Q: How does a binder grip a surface where acidic and basic side chains crowd around a few leucines? That is the problem at this site on a bacterial histidine triad (HIT) protein.

The target sequence: MELHPQLAADCHELGRWPEGTLLLHKNAAVRWFILVPDTDATDLLDALPALQQNLLARCTAISKVLKEDLSYPKVNFGAIGNVVPQLHLHVIGRHQNDPCWPAPVWGHLQESREYEAAEVEGLKELFASRHRLLVDR

The starting design, an 86-residue minibinder: NKEIEKLIKEIRKKLRKVKSPYREKLYFLFYAVIRLGRKYPKKGKNFKKLIKALKEFEKILDEALPKDDKEALRELKRLFRRLLFP

Computed backbone of the complex, before any changes:
Amino acid sequence: MELHPQLAADCHELGRWPEGTLLLHKNAAVRWFILVPDTDATDLLDALPALQQNLLARCTAISKVLKEDLSYPKVNFGAIGNVVPQLHLHVIGRHQNDPCWPAPVWGHLQESREYEAAEVEGLKELFASRHRLLVDR
Amino acid sequence: NKEIEKLIKEIRKKLRKVKSPYREKLYFLFYAVIRLGRKYPKKGKNFKKLIKALKEFEKILDEALPKDDKEALRELKRLFRRLLFP
């Protein structure tokens, strides 16, 4: 399944699972992961129950990275899809000192920062080592 | 390689206890060092290089980080760059 151009433009690709592609939103001001399922469904709640369960298990793996490895106290989870119709699931690390706490990042994130290459490579390896993400060489 | 696995385990254990505002960046750099070692795994020279880098990483965590976490982060960034450009 081909990645929507806007997701490709806005994100670093970290790697792939059988269920879909794991992306990292390019704005490093917030730890913002996006899972793009390999499905024609445009809403998570319309997907087959088995796919829903498998996707939530992957989102839980992302949450564990955020909470257990990176020490985020809170995770936001959501799917919007009003601009980009391809189904994509947001899993976002939050804390009281992030740029837009307590607001959601959508419409409220005014700070922009870039990742260093080492940071993106480190995240690829973290997910590969601990959650079996297939990562390029 | 048993030495590499032991070093990774010990460093990860130490990273989990770090209370610096730079803890997340230390995790990123740690895994970035591991990834570089895996990209060049086919010769014993790469394993010796990775072992040396991991030992230096651990030494910086033990000795520099408690004194000046900002400077320790800079030292670890320099370590990563040396591994990237041999």
């Amino acid at each position: 399944m081909e990645l929507h151009p806007q997701l490709a433009a806005d994100c670093h690709e970290l790697g792939r699972w059988p269920e879909g592609t794991l992306l990292l939103h390019k704005n490093a001001a917030v730890r913002w992961f996006i899972l793009v399922p390999d499905t024609d469904a445009t809403d998570l709640l319309d997907a087959l129950p088995a796919l829903q369960q498998n996707l939530l298990a992957r989102c839980t793996a992302i949450s564990k990275v955020l909470k257990e490895d990176l020490s985020y106290p809170k995770v936001n989870f959501g799917a919007i899809g009003n601009v980009v119709p391809q189904l994509h699931l947001h899993v976002i690390g939050r804390h009281q000192n992030d740029p837009c706490w307590p607001a959601p990042v959508w419409g409220h994130l005014q700070e922009s920062r870039e990742y260093e290459a080492a940071e993106v490579e480190g995240l690829k390896e973290l997910f590969a080592s601990r959650h079996r993400l297939l990562v390029d060489r | 390689n048993k030495e590499i696995e032991k070093l990774i385990k010990e460093i990860r254990k130490k990273l989990r206890k770090v209370k610096s505002p730079y803890r997340e960046k230390l995790y990123f750099l740690f895994y970035a060092v591991i990834r570089l070692g895996r990209k060049y795994p086919k010769k014993g020279k790469n394993f010796k290089k990775l072992i040396k880098a991991l030992k230096e990483f651990e030494k910086i965590l033990d000795e520099a980080l408690p004194k000046d976490d900002k400077e320790a982060l800079r030292e670890l960034k320099r370590l990563f760059r040396r591994l990237l450009f041999p």

A: It has to cover nonpolar surface while leaving charged groups either partnered or in water. Every structure and every shift in binding described here is computed, not measured. Each round makes a swap in the best design so far, called the reference.

Q: Round 1 is R to S at position 12, in the binder's first helix, where the arginine sits near the target's R130, also positive. What happens?

A: The variant is predicted to bind far more weakly, and no reliable binding pose emerges. Removing a like charge might seem helpful, so the contacts don't explain this.

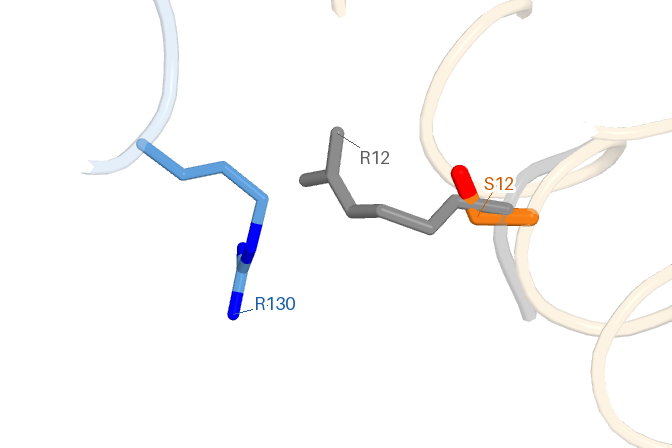
R to S at position 12, overlaid on the earlier pose near target R130, with the old side chain gray, the new one orange and the target blue. Only one of the repeated predictions is pictured each time, with dashes for its possible hydrogen bonds; the text counts only contacts that most of the models share.

Q: Round 2 is L to Q at position 36, in the second helix. The leucine has no steady contact with the target.

A: This comes out ahead in the prediction, and Q36 joins the reference. The glutamine has no steady contact either, so the reason is unclear. A polar side chain may simply suit this spot better.

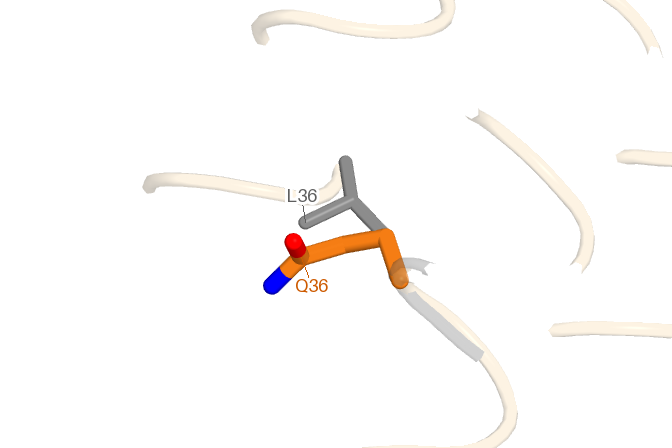
L to Q at position 36, with no target residue close enough to draw.

Q: In round 3, what about K to Y at position 39? That lysine, further along the same helix, forms a salt bridge with target E121.

A: Predicted binding is much weaker, with no dependable placement of the binder. Tyrosine cannot supply the positive charge, and its ring may be hard to accommodate.

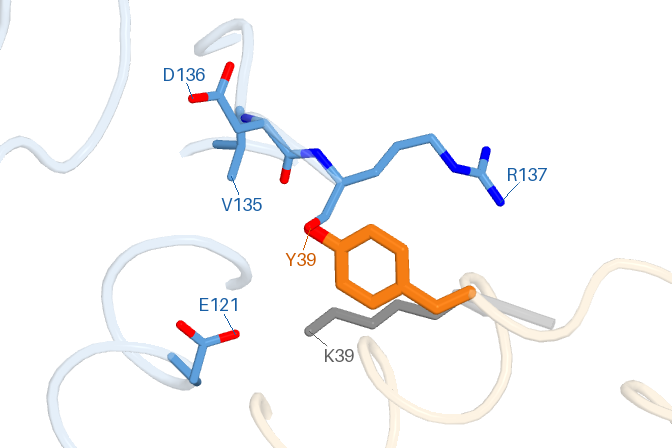
K to Y at position 39, overlaid on the earlier pose beside target E121, D136 and R137.

Q: Round 4 swaps F to D at position 80, where the fourth helix rests against target A118.

A: It falls behind in the prediction. The aspartate only grazes A118, although binder R23 gains a hydrogen bond to the backbone of target E68. A short, charged side chain is probably poor cover for alanine's methyl group.

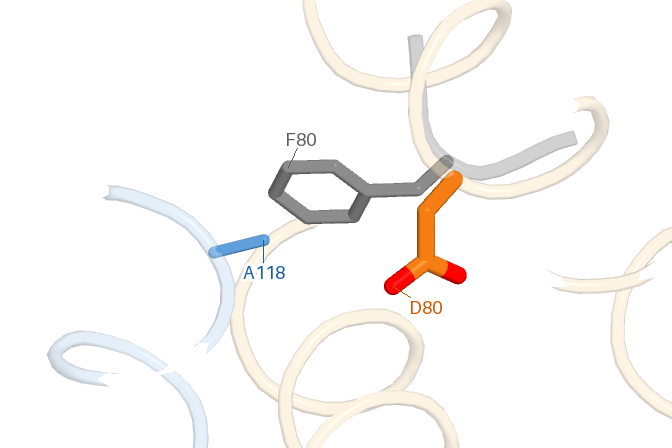
F to D at position 80, beside target A118.

Q: Round 5 is Y to I at position 31. This second-helix tyrosine lies across target G122, E125 and L126.

A: The design is predicted to bind far more weakly, and its pose is uncertain. Glycine leaves a shallow hollow on a helix, which a flat ring plausibly fills better than a shorter, branched isoleucine.

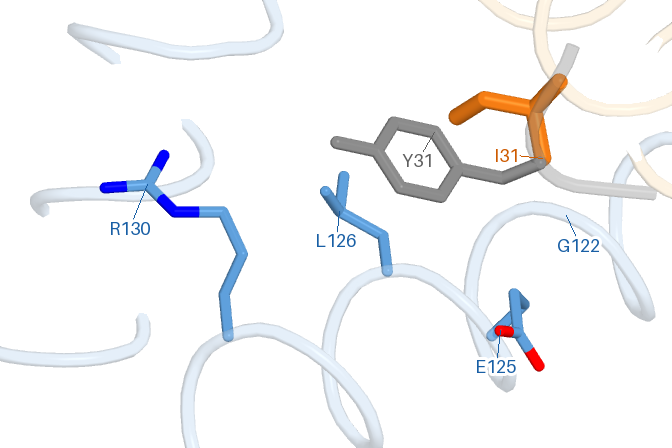
Y to I at position 31, with target G122, E125, L126 and R130.

Q: Round 6 is R to F at position 35, a helical turn away. The arginine lies against target E121, K124 and E125, forming a salt bridge with E121 and a hydrogen bond to the backbone of D136. Its charge is also near that of K124.

A: The variant is predicted to bind more tightly and becomes the reference. F35 sits against the same helix residues and also target R137. Binder Q36 gains a hydrogen bond to E121, binder R38 settles against R137 despite their like charges, and binder K39 loses its salt bridge to E121. The ring probably suits the hydrocarbon stems of these charged target residues while removing repulsion from K124.

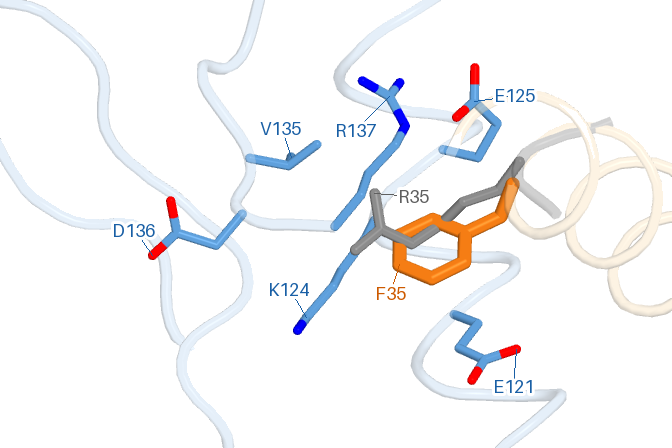
R to F at position 35, among target E121, K124, E125, D136 and R137.

Q: Round 7 tries R to N at position 38, on the same helix. Besides touching target R137, this arginine makes a salt bridge with E125 and a hydrogen bond to S129.

A: That lands far behind in the prediction, without a convincing complex. Asparagine is neutral and probably too short to reach both polar partners.

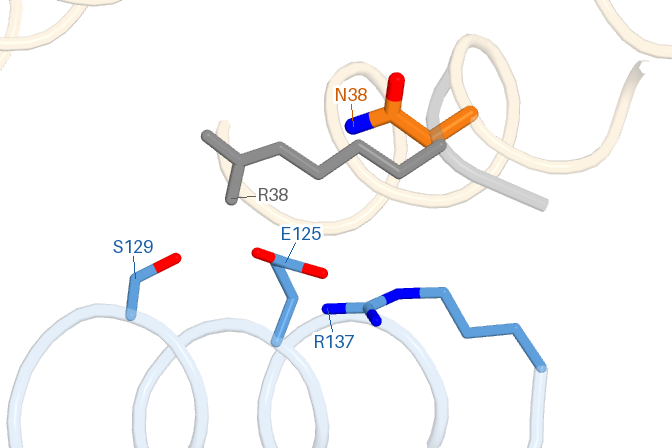
R to N at position 38, overlaid on the earlier pose with target E125, S129 and R137.

Q: Round 8 returns to the tyrosine over target G122, E125 and L126, with Y to N at position 31. How does it fare?

A: Much weaker binding is predicted, and the binder finds no clear seat. A small amide would likely leave bare much of what the ring covers.

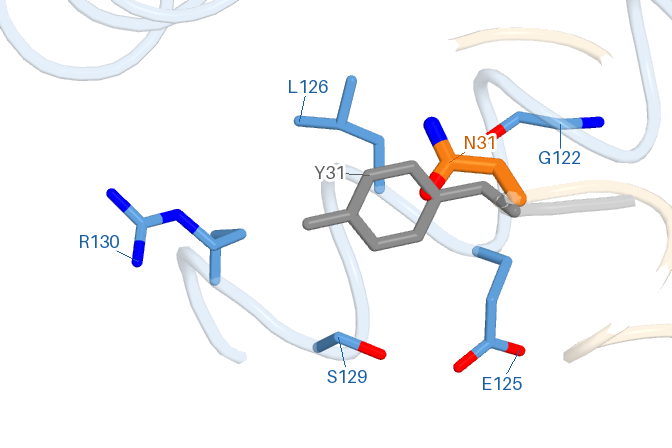
Y to N at position 31, overlaid on the earlier pose near target G122, E125 and L126.

Q: Round 9 is A to M at position 32, where the second helix touches target A118.

A: It comes out far behind in the prediction, with no trustworthy pose. Alanine against alanine suggests a close approach, leaving little room for methionine.

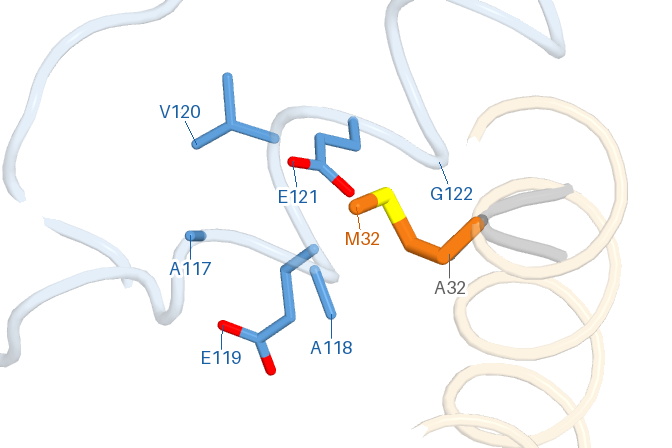
A to M at position 32, overlaid on the earlier pose near target A118, E119, E121 and G122.

Q: Round 10 is R to L at position 38, replacing the arginine that reaches target E125, S129 and R137.

A: This design is predicted to bind far more weakly and cannot be placed with confidence. Leucine offers nonpolar bulk but, like asparagine, lacks the charge and reach that seem to matter here.

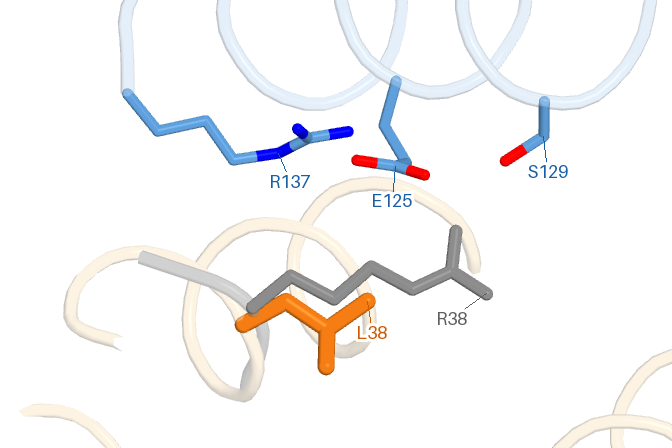
R to L at position 38, overlaid on the earlier pose with target E125, S129 and R137.

Q: Round 11 swaps E to S at position 24, early in the second helix. The glutamate forms a salt bridge with target R31, and both leans on and hydrogen-bonds to target Y72.

A: The prediction puts it far behind, with no settled arrangement. Serine gives up the negative charge and probably cannot span the gap to those partners.

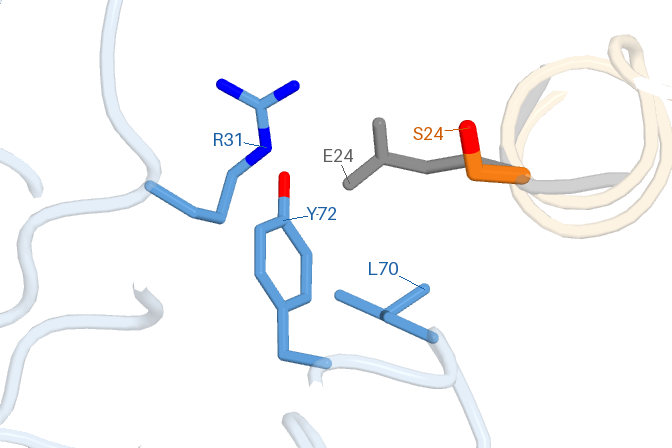
E to S at position 24, overlaid on the earlier pose with target R31, L70 and Y72.

Q: Round 12 is Q to K at position 36. In the reference, the glutamine hydrogen-bonds to target E121.

A: The variant is predicted to bind more weakly. Lysine makes no lasting contact, despite the acidic residue nearby. The amide may have the better geometry, and an opposite charge alone doesn't guarantee a salt bridge.

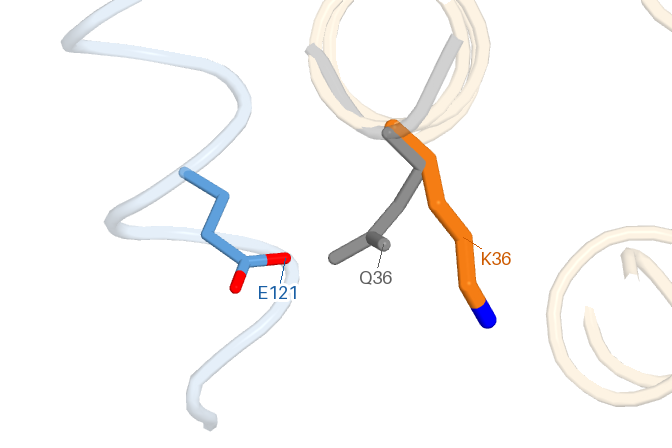
Q to K at position 36, near target E121.

Q: What about round 13, Y to R at position 31, again replacing the ring on target G122, E125 and L126?

A: It trails far behind in the prediction and yields no reliable pose. Arginine could in principle pair with E125, but length and charge apparently don't substitute for the ring's broad face.

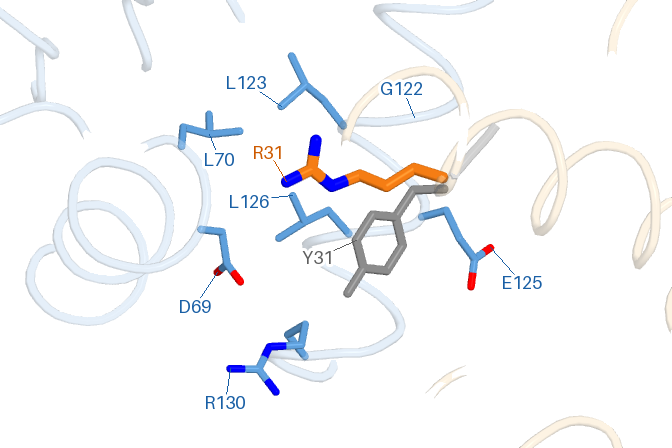
Y to R at binder position 31, overlaid on the earlier pose near target G122, E125, L126 and R130.

Q: Round 14 is A to V at position 32, a modest enlargement of the alanine facing target A118.

A: Binding is predicted to be far weaker, and the complex is poorly defined. Together with methionine, this suggests a tight space, though valine's lower preference for helices may also contribute.

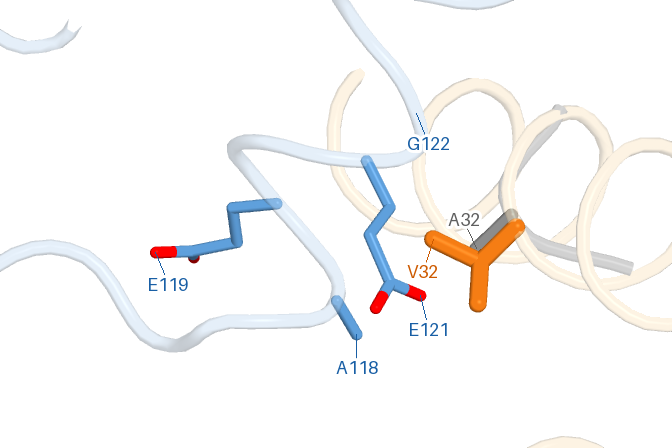
A to V at position 32, overlaid on the earlier pose near target A118, E119, E121 and G122.

Q: Round 15 is E to V at position 24, the glutamate paired with target R31 and Y72.

A: This comes out far behind in the prediction, with no credible placement. Neither serine nor valine can form the salt bridge, which points to the carboxylate as the likely requirement.

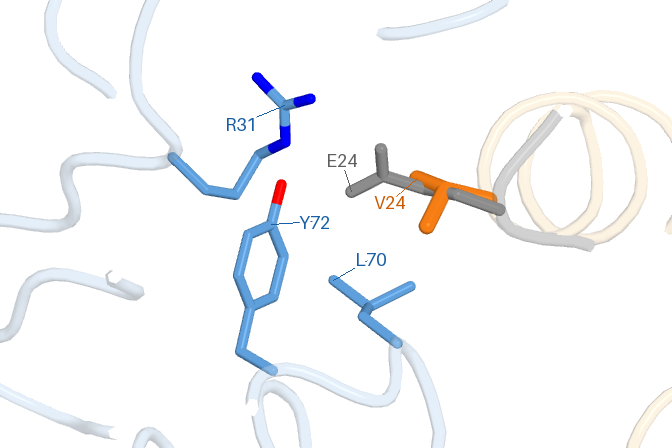
E to V at position 24, with target R31, L70 and Y72.

Q: Round 16 is K to Q at position 39. In the current reference, the lysine rests against target R137.

A: It is predicted to bind more weakly. Glutamine still rests against R137, so the contacts offer no clear explanation. Both swaps here remove a positive charge, which may be useful near the target's glutamates even without a steady salt bridge.

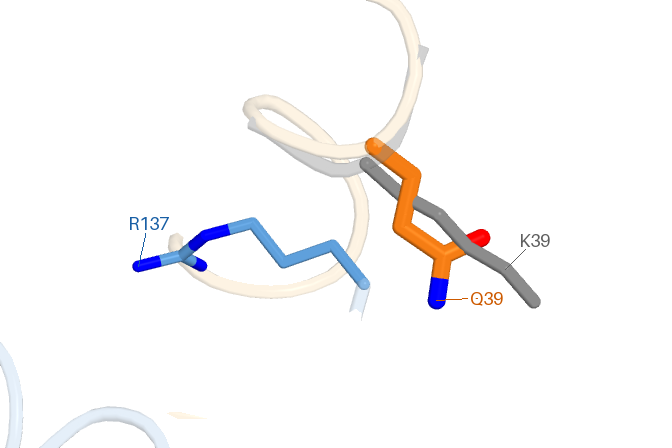
K to Q at position 39, beside target R137.

Q: Round 17 swaps L to N at position 84, in a loop near the binder's C-terminus. The leucine makes no consistent contact with the target.

A: The variant comes out far ahead in the prediction and becomes the reference. Asparagine makes no consistent contact either, so direct interactions don't account for the gain. It might favor a helpful shape at the chain's end, but that is conjecture.

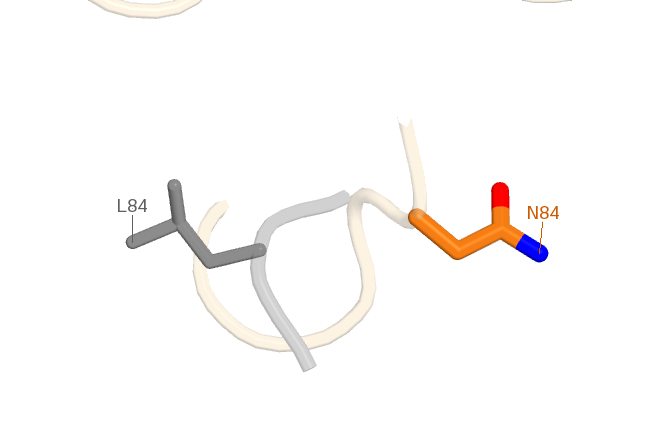
L to N at position 84, with the old binder overlaid on the new pose and no target residue close enough to draw.

Q: Round 18 is Y to M at position 27, a second-helix tyrosine lying against target D69 and L70.

A: The two designs are about level in the prediction, so the reference keeps its tyrosine. Methionine touches the same residues. Binder R12 gains a salt bridge with D69, while binder R23 loses its hydrogen bond to that residue's backbone. A flexible nonpolar chain seems able to do the ring's job here.

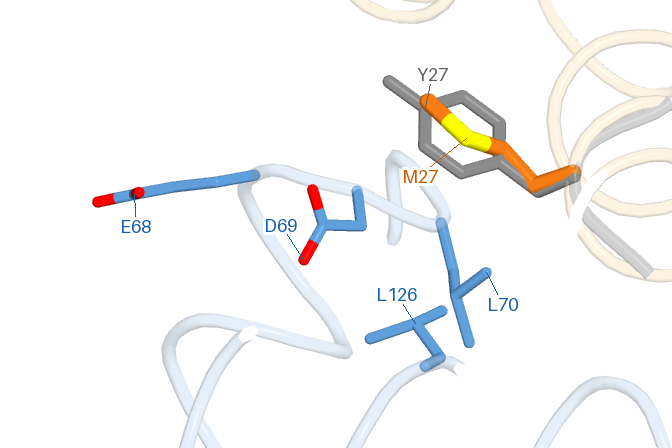
Y to M at position 27, with target E68, D69, L70 and L126.

Q: Which design is best overall?

A: The one from round 17, carrying R to F at position 35, L to Q at position 36 and L to N at position 84. It is predicted to bind far more tightly than the start, and its interface is modelled with confidence.

Its sequence: NKEIEKLIKEIRKKLRKVKSPYREKLYFLFYAVIFQGRKYPKKGKNFKKLIKALKEFEKILDEALPKDDKEALRELKRLFRRLNFP

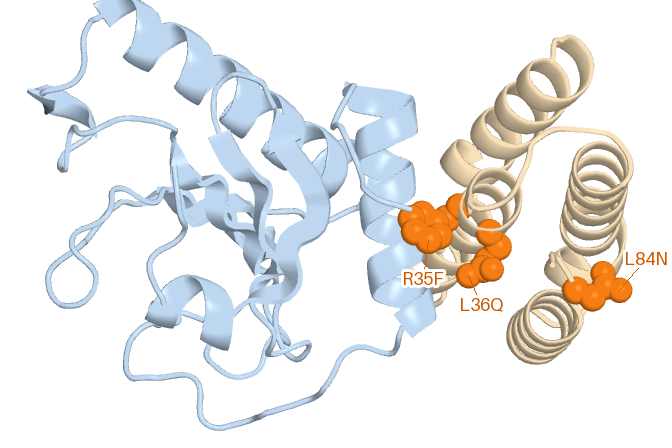
The whole final complex, with the target pale blue, the binder pale orange and the side chains that differ from the start as orange spheres.

Q: So what does this target want from a binder?

A: The predictions favor a helix with aromatic rings in the middle and charged partners toward either end. On the binder, that means tyrosine at 31 over target G122, E125 and L126, and phenylalanine at 35 against the stems of the target's charged residues. They favor glutamate at 24 for target R31 and Y72, arginine at 38 for target E125 and S129, a small alanine at 32 facing target A118, and glutamine at 36 for target E121.

Binder position 27 accepts tyrosine or methionine. The binder's R23, F28 and I34 also line the modelled interface, but no swap tests them. Around this core, the predictions favor keeping binder R12, K39 and F80, and prefer asparagine to leucine at 84, although neither steadily touches the target.

The swaps they disfavor enlarge position 32, replace the ring at 31 with a nonaromatic side chain, put an acid at 80 or a lysine at 36, or remove the charge at 12, 24, 38 or 39.